Nanobody design against a Flavobacterium response regulator receiver domain

A glutamate projects from a helix at the centre of this site, flanked by small and hydrophobic residues. The target is a response regulator receiver domain-containing protein from an unclassified Flavobacterium, and the binder is a 118-residue nanobody. All structures and binding effects described here are computed, not measured, and may be mistaken.

Target sequence: MKSFNNNYSFLIADHHAVVRLGIAEMMKESLRSITIYESDTIVDTFKILKETRIDFMILGVNFPETDGVISVVNIKKIQPGIKILIFSDYNKDIYEKRYLNAGASLYINKISGEKEIKLMLKNIIVAGQN

Starting nanobody: QVQLQESGGGLVQPGGSLRLSCAASGSTSRIKFMGWYRQVPGKERELVATIGIRGGTEFADSARGRFTISRGNAKNTVYLQMNNLKPEDTAVYYCWSSRGWFGNPETWGQGTQVTVSS

The two are predicted to dock like this:
Amino acid sequence: MKSFNNNYSFLIADHHAVVRLGIAEMMKESLRSITIYESDTIVDTFKILKETRIDFMILGVNFPETDGVISVVNIKKIQPGIKILIFSDYNKDIYEKRYLNAGASLYINKISGEKEIKLMLKNIIVAGQN
Amino acid sequence: QVQLQESGGGLVQPGGSLRLSCAASGSTSRIKFMGWYRQVPGKERELVATIGIRGGTEFADSARGRFTISRGNAKNTVYLQMNNLKPEDTAVYYCWSSRGWFGNPETWGQGTQVTVSS
């Protein structure tokens, strides 16, 4: 369980191994004092959430046979305080509002530049500290 | 303008080992990932293993525990050590690289055949 002075815990949940590795490598470059968990299925994602307190989640939207908006709702039922960043290749103008209304904290399009993505990762930590 | 050259494929008995090598040349300073995919005829290429510039690795489930991936000191060469090989590991193995954090843009090698035959 994370204490007041411990590092933040992140869960990277995405079907694609290279995407998860890229996110983890960028996070280690940008952020200090973090613990990273990973999952490659939505079932394993829920299992981790039931067993481990997660401060911040990076959630991909490309899981097979899974509605990403419904997944956000279910994740928030398991851990209501979790801050969810949606990491998506879907058009932000069309999909962002749906995910935010379901309880996500931020929406990032995968086509964003490296500096932009790193800044948004830092900003989710600041926003989650309110 | 990255070029990738594989070597080390061949014929091996089940339970045996092979070490594949891939040398990158050209504009290598911006490579974020190098790794290996494989392809059985009639199927899509599938990830086998990848290594990031900070040493993080990922493996396909079928390779985990049997294969290891490493990078040479100059960062232009990657190695795939394949142990306890099985007939289902038979495929063409392609070296792969990416200059982006999410797998693109990518460059492919020419492929090297690995055959595991009892």

Residues are numbered sequentially along each chain, without an antibody numbering scheme. The central glutamate is target Glu25, and the starting nanobody's CDR2 backbone hydrogen-bonds to it. CDR1 lies against the same helix, while CDR3 reaches across toward target Phe87 and Glu114. Each design is compared with the parent sequence, meaning the best one found up to that point. Mutated residues always belong to the nanobody.

Design 1. Two CDR2 residues change, Ile53 to Leu and Thr57 to Ile. In the parent sequence they only graze target Glu25 and Leu21, respectively. Predicted affinity is essentially unchanged, and neither mutation is kept. Leu53 makes a backbone hydrogen bond to Glu25, while Ile57 still hardly reaches Leu21. Neither side chain packs much against the target, which probably explains the indifference.

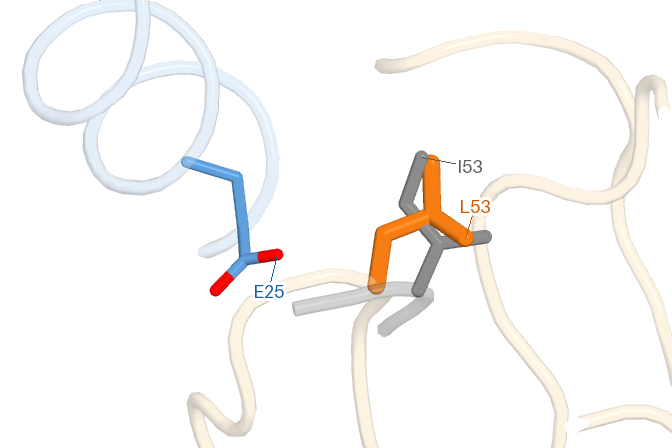
Ile53 to Leu beside target Glu25, with the old side chain in gray, the new one in orange and target residues in blue. Here and below, any dashes link polar atoms that lie close in one sampled model; some don't hold up in repeat predictions, and the text doesn't count them.

Design 2. Thr50 to Phe in CDR2 is paired with Phe102 to Leu in CDR3. Thr50 lightly brushes target Val18 and Leu21, whereas Phe102 sits among Val19, Gly22, Ile23, Met26, Phe87 and Ile117. Predicted affinity decreases sharply. The complex cannot be modelled reliably, so the new contacts are unknown. Leucine may underfill the hydrophobic pocket, or a ring at position 50 may crowd the helix.

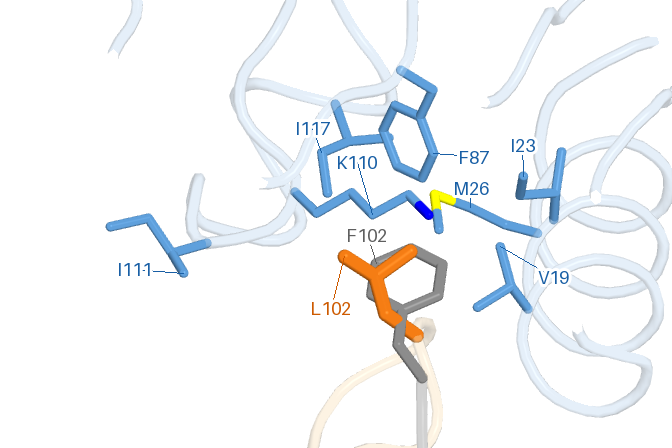
Phe102 to Leu, with target residues including Val19, Ile23, Met26, Phe87 and Ile117.

Design 3. The mutations are Phe102 to His and Gly103 to Asp, both in CDR3. Phe102 occupies the hydrophobic pocket, and Gly103 makes marginal contact with target Val18. The pair is predicted to be damaging, and no dependable binding geometry emerges. A polar ring and a carboxylate would both be costly to bury against this nonpolar surface, so either could be responsible.

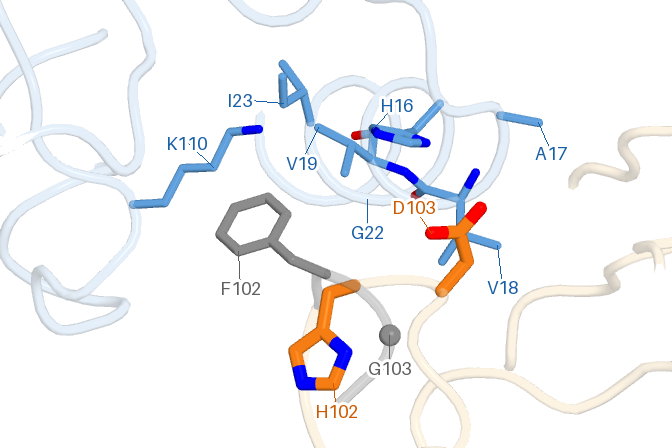
Phe102 to His and Gly103 to Asp, overlaid on the parent's pose near target Val18, Val19, Gly22 and Ile23.

Design 4. CDR3 receives Ser98 to Ala and Pro105 to Asp, at positions that have no persistent contact with the target. Predicted affinity increases, and this design becomes the parent sequence. The new residues also stay clear of the target, so contacts do not explain the gain. An effect on the shape or flexibility of the loop is possible.

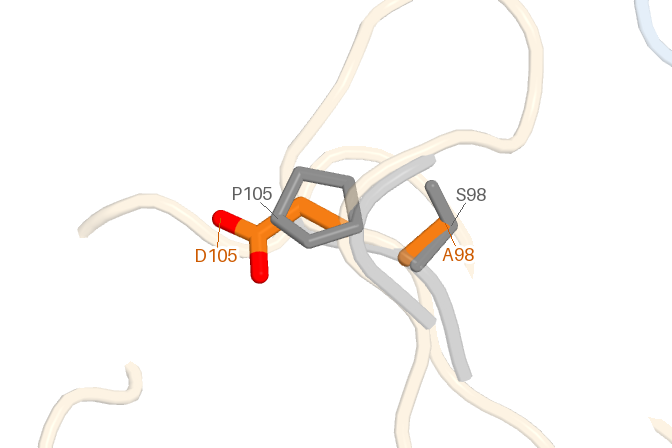
Ser98 to Ala and Pro105 to Asp, with no target residue near enough to be drawn.

Design 5. Lys32 to Thr in CDR1 accompanies Arg54 to Tyr in CDR2. Lys32 just reaches target Glu114. Arg54 lies against Glu25 and Glu29, with a backbone hydrogen bond to the first and a salt bridge to the second. The combination is predicted to be tolerated without improving binding, and the parent sequence stays. Thr32 has no lasting contact. Tyr54 preserves the packing and backbone bond and replaces the salt bridge with a hydrogen bond to Glu29, which suggests that a neutral donor can serve here.

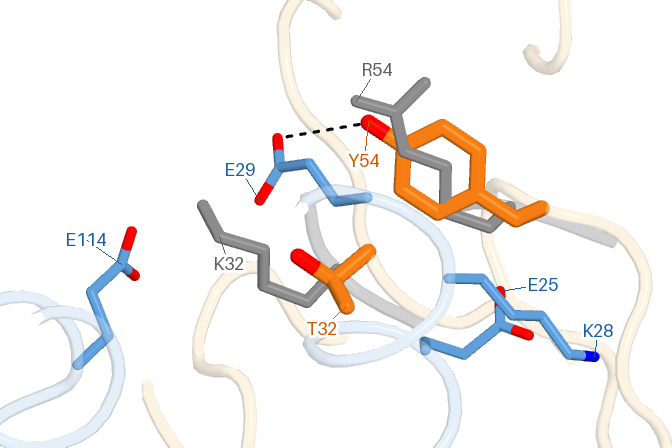
Arg54 to Tyr and Lys32 to Thr, with target Glu25, Lys28, Glu29 and Glu114.

Design 6. Two glycines gain side chains, Gly56 to Lys in CDR2 and Gly103 to Ile in CDR3. The Gly56 backbone hydrogen-bonds to target Glu25, and Gly103 skims Val18. Predicted affinity is much lower, and the model finds no convincing placement for the nanobody. Glycine permits close approach and backbone angles that other residues resist, and either loop may depend on that freedom.

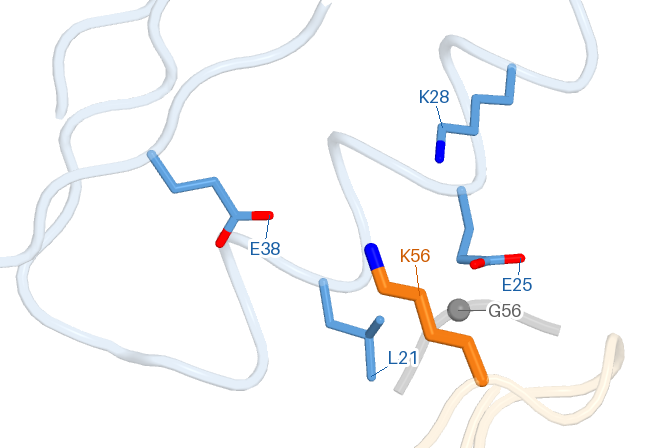
Gly56 to Lys, near target Leu21, Glu25, Lys28 and Glu38.

Design 7. This design carries Arg54 to Asn and Gly56 to Glu. Both original residues bind target Glu25 through their backbones, and Arg54 also pairs with Glu29. Together the mutations are predicted to be severely damaging. With no trustworthy model of the complex, the cause is uncertain. Asparagine may be too short to reach Glu29, and the added carboxylate may be repelled by Glu25.

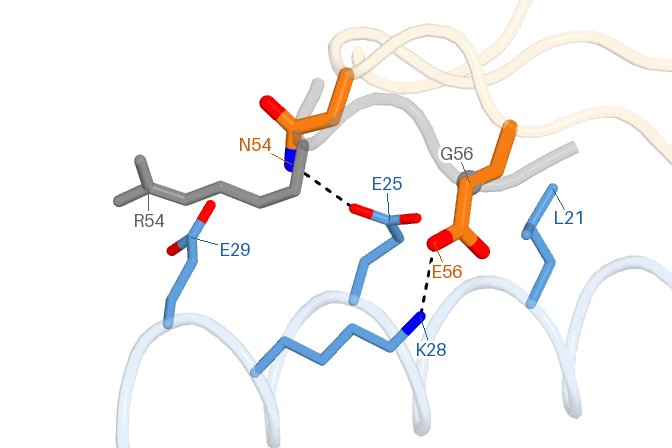
Arg54 to Asn and Gly56 to Glu, with target Leu21, Glu25, Lys28 and Glu29.

Design 8. Arg54 to Tyr is now combined with Asn104 to Glu in CDR3. Arg54 contacts target Glu25 and Glu29, while Asn104 has no regular partner on the target. The pair is predicted to be advantageous, and both mutations enter the parent sequence. Tyr54 again rests on the two glutamates, bonding to Glu25 through its backbone and also hydrogen-bonding to Glu29. Glu104 stays out of contact. Because the same tyrosine brought no gain alongside Thr32 in design 5, the partner mutation seems to matter, although contacts do not show how.

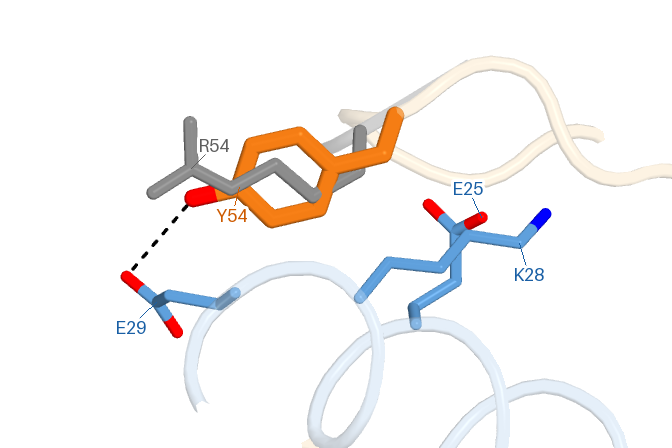
Arg54 to Tyr, beside target Glu25, Lys28 and Glu29.

Design 9. Phe33 to Tyr adds a hydroxyl in CDR1, and Tyr54 to Phe removes one in CDR2. Phe33 covers target Val18, Leu21 and Gly22, and Tyr54 hydrogen-bonds to Glu29. There is a large decrease in predicted affinity, and the binding mode becomes uncertain. Phe54 has no side-chain donor for Glu29, while Tyr33 would push a polar group toward a mostly nonpolar patch.

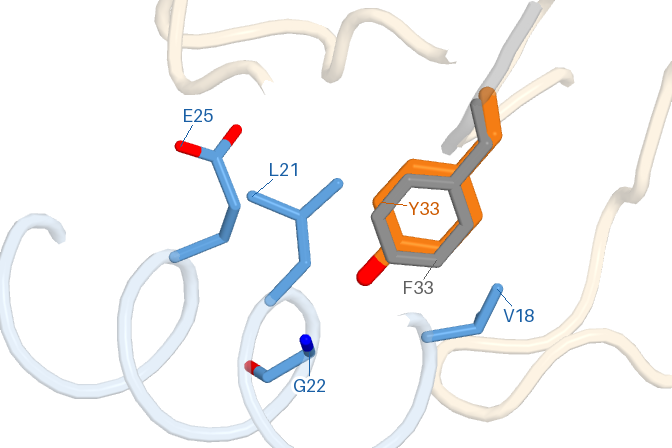
Phe33 to Tyr, facing target Val18, Leu21, Gly22 and Glu25.

Design 10. Phe33 to Tyr is tried with Tyr54 to Arg, which restores the starting residue there. The outgoing rings lie on target Val18, Leu21 and Gly22, and on Glu25 and Glu29, respectively. Predicted affinity is lower than that of the parent sequence. Tyr33 keeps Val18 and Leu21 but now hydrogen-bonds to the Gly22 backbone. Arg54 packs against both glutamates without recovering its salt bridge, and a backbone bond from nanobody Ile53 to Glu25 disappears. The added hydroxyl may displace the loops a little. Design 9 differs only at position 54 and fares worse, so arginine appears to suit this acidic spot better than phenylalanine does.

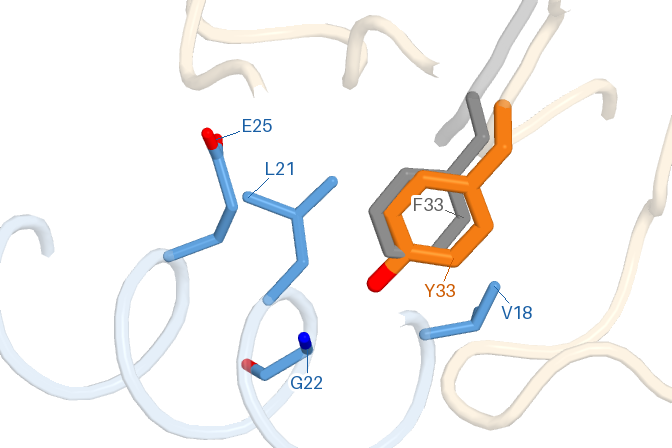
Phe33 to Tyr, shown with target Val18, Leu21, Gly22 and Glu25.

Design 11. CDR3 is altered by Trp101 to Arg and Gly103 to Pro. Trp101 spans target Gly22, Glu25, Met26 and Glu114 and hydrogen-bonds to Glu114, while Gly103 sits at the edge of Val18. Predicted affinity decreases steeply, and no reliable complex is obtained. Arginine could complement the glutamates but lacks the broad indole surface, and proline may distort the backbone next to Phe102.

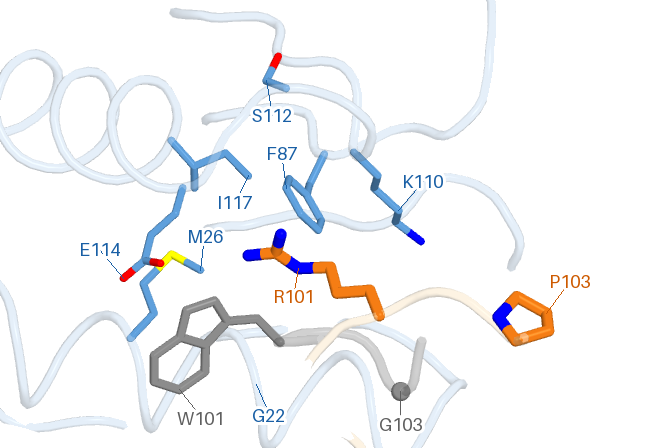
Trp101 to Arg and Gly103 to Pro, overlaid on the parent's pose near target Gly22, Met26, Phe87 and Glu114.

Design 12. Gly52 to Arg in CDR2 comes with Trp101 to Ile. Gly52 is only just in contact with target Leu21 and Glu25, whereas Trp101 packs broadly and bonds to Glu114. The modelled affinity is far lower. Arg52 lies against Glu25 without a salt bridge, and Ile101 retains only Gly22 and Glu114, with no hydrogen bond. Nanobody Phe102 gains contact with Lys110, but Phe33 leaves Gly22, and Ile53 and Tyr54 lose their backbone bonds to Glu25. The arginine may wedge CDR2 away while the isoleucine leaves Met26 uncovered.

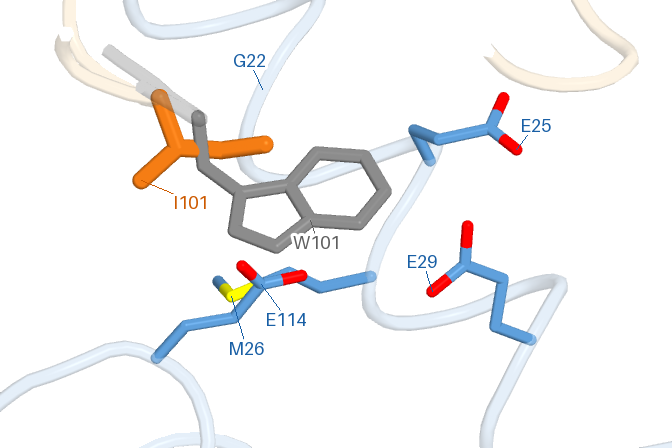
Trp101 to Ile, with target Gly22, Glu25, Met26, Glu29 and Glu114.

Design 13. The mutations are Glu58 to Met in CDR2 and Trp101 to Tyr. Glu58 packs against target Ala17 and Leu21 and forms a salt bridge with Arg20, though it also lies near the like-charged Glu38. Trp101 covers Met26 and its neighbours and bonds to Glu114. This pair is predicted to be very damaging. Met58 touches Ala17 and Val18 and cannot form the salt bridge. Tyr101 still packs widely, but its hydrogen bond goes to Glu29. Nanobody Phe33 and Trp96 lose Val18 and Phe102 loses Val19, while Phe33 gains Glu25 and Tyr54 gains Lys28. The nanobody seems to slide along the helix once both polar anchors are gone.

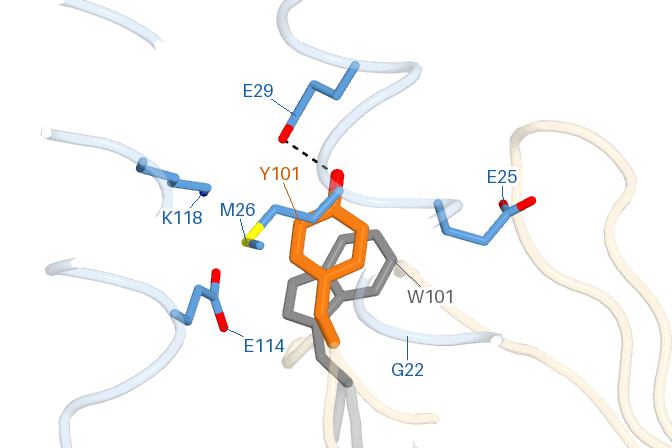
Trp101 to Tyr, among target Gly22, Glu25, Met26, Glu29, Glu114 and Lys118.

Design 14. Phe33 to Trp is combined with Tyr54 to Phe. Phe33 rests on target Val18, Leu21 and Gly22, and Tyr54 lies over Glu25 and bonds to Glu29. Predicted affinity again decreases greatly, leaving no credible model of the interface. Tryptophan may be too bulky against the helix, but the missing hydroxyl at position 54, shared with design 9, is also a plausible cause.

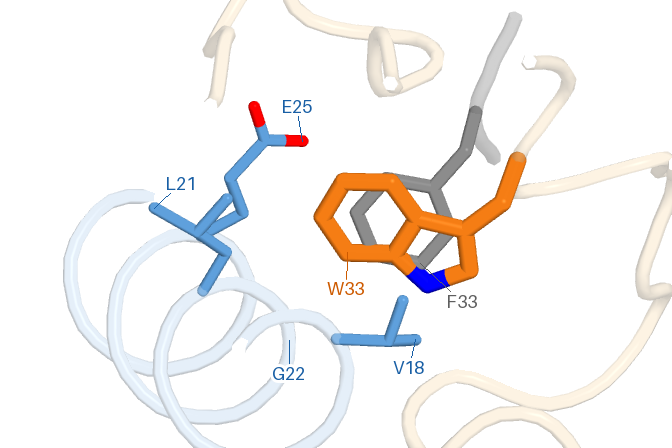
Phe33 to Trp, opposite target Val18, Leu21, Gly22 and Glu25.

Design 15. Gly56 to Phe and Glu58 to Met make CDR2 more hydrophobic. The original residues supply a backbone bond to target Glu25 and the salt bridge to Arg20. The result is a much lower predicted affinity. Phe56 keeps the backbone bond and packs against Ala24, Glu25, Lys28 and Ile36, and nanobody Phe33 and Gly55 also pick up Glu25. However, Met58 touches only Ala17, and nanobody Trp96 loses Val18. The added packing apparently cannot offset the lost salt bridge, strain from replacing the glycine, or both.

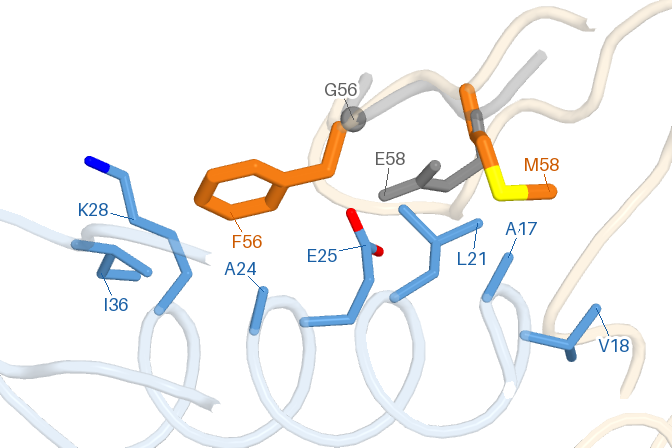
Gly56 to Phe and Glu58 to Met, with target residues including Ala17, Ala24, Glu25, Lys28 and Ile36.

Design 16. CDR1 takes Arg30 to Ser and Phe33 to Leu. Arg30 has no stable contact with the target, and Phe33 lies on Val18, Leu21 and Gly22. Predicted affinity is higher, and both mutations are kept. Ser30 remains away from the interface, and Leu33 packs on Leu21 and Gly22 alone. Elsewhere in the nanobody, Thr50 settles on Leu21, Tyr54 reaches Lys28 and Gly55 adds a backbone bond to Glu25, while Phe102 gives up Val19 and Ile117. The smaller leucine may let CDR2 sit closer to the helix, although a contribution from Ser30 cannot be excluded.

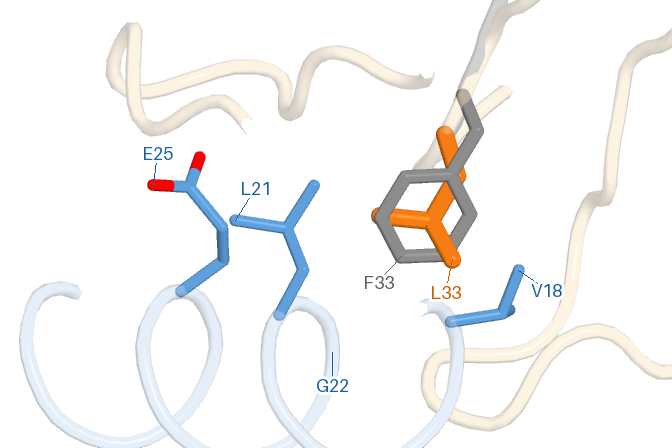
Phe33 to Leu, beside target Val18, Leu21, Gly22 and Glu25.

Design 16 is the best overall, with a confidently modelled interface and a predicted affinity far higher than that of the starting nanobody. It carries Ser98 to Ala and Pro105 to Asp from design 4, Arg54 to Tyr and Asn104 to Glu from design 8, and its own Arg30 to Ser and Phe33 to Leu.

Final nanobody: QVQLQESGGGLVQPGGSLRLSCAASGSTSSIKLMGWYRQVPGKERELVATIGIYGGTEFADSARGRFTISRGNAKNTVYLQMNNLKPEDTAVYYCWSARGWFGEDETWGQGTQVTVSS

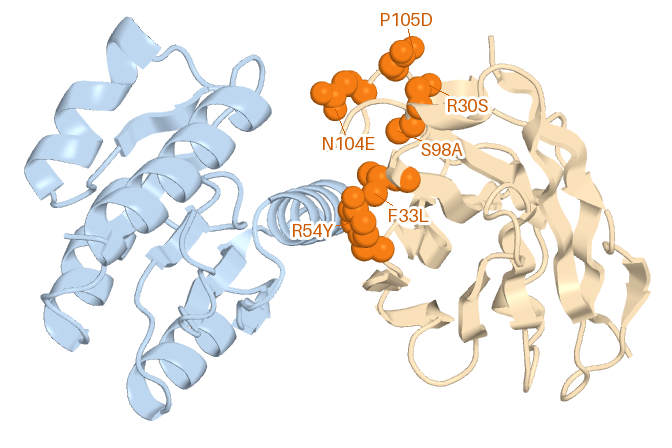
The final complex, with the target in pale blue, the nanobody in pale orange and side chains that differ from the start as orange spheres.

The predictions favor a binder that surrounds target Glu25 with backbone hydrogen bonds, supplied here by nanobody residues 53 to 56. Position 54 does best with a long side chain able to donate a hydrogen bond to target Glu29, such as tyrosine or arginine. Nanobody Glu58 appears worth keeping for its salt bridge to Arg20, despite the nearby Glu38. In CDR3, the favored residues are Trp101, which covers target Met26 and bonds to Glu114, and Phe102, which packs against Ile23, Met26 and Phe87. A modest hydrophobic side chain such as leucine suits position 33 over target Leu21 and Gly22, while nanobody Leu47 and Trp96 cover Val18.

The changes to avoid, according to the predictions, are larger rings at position 33, phenylalanine or asparagine at 54, replacement of Glu58, Trp101 or Phe102, and side chains at glycines 52, 56 and 103. Every mutation was made as part of a pair, so these warnings are less certain for any single position. Each improved design also includes a mutation outside the contact surface, which makes such loop positions worth exploring while the anchors are held fixed.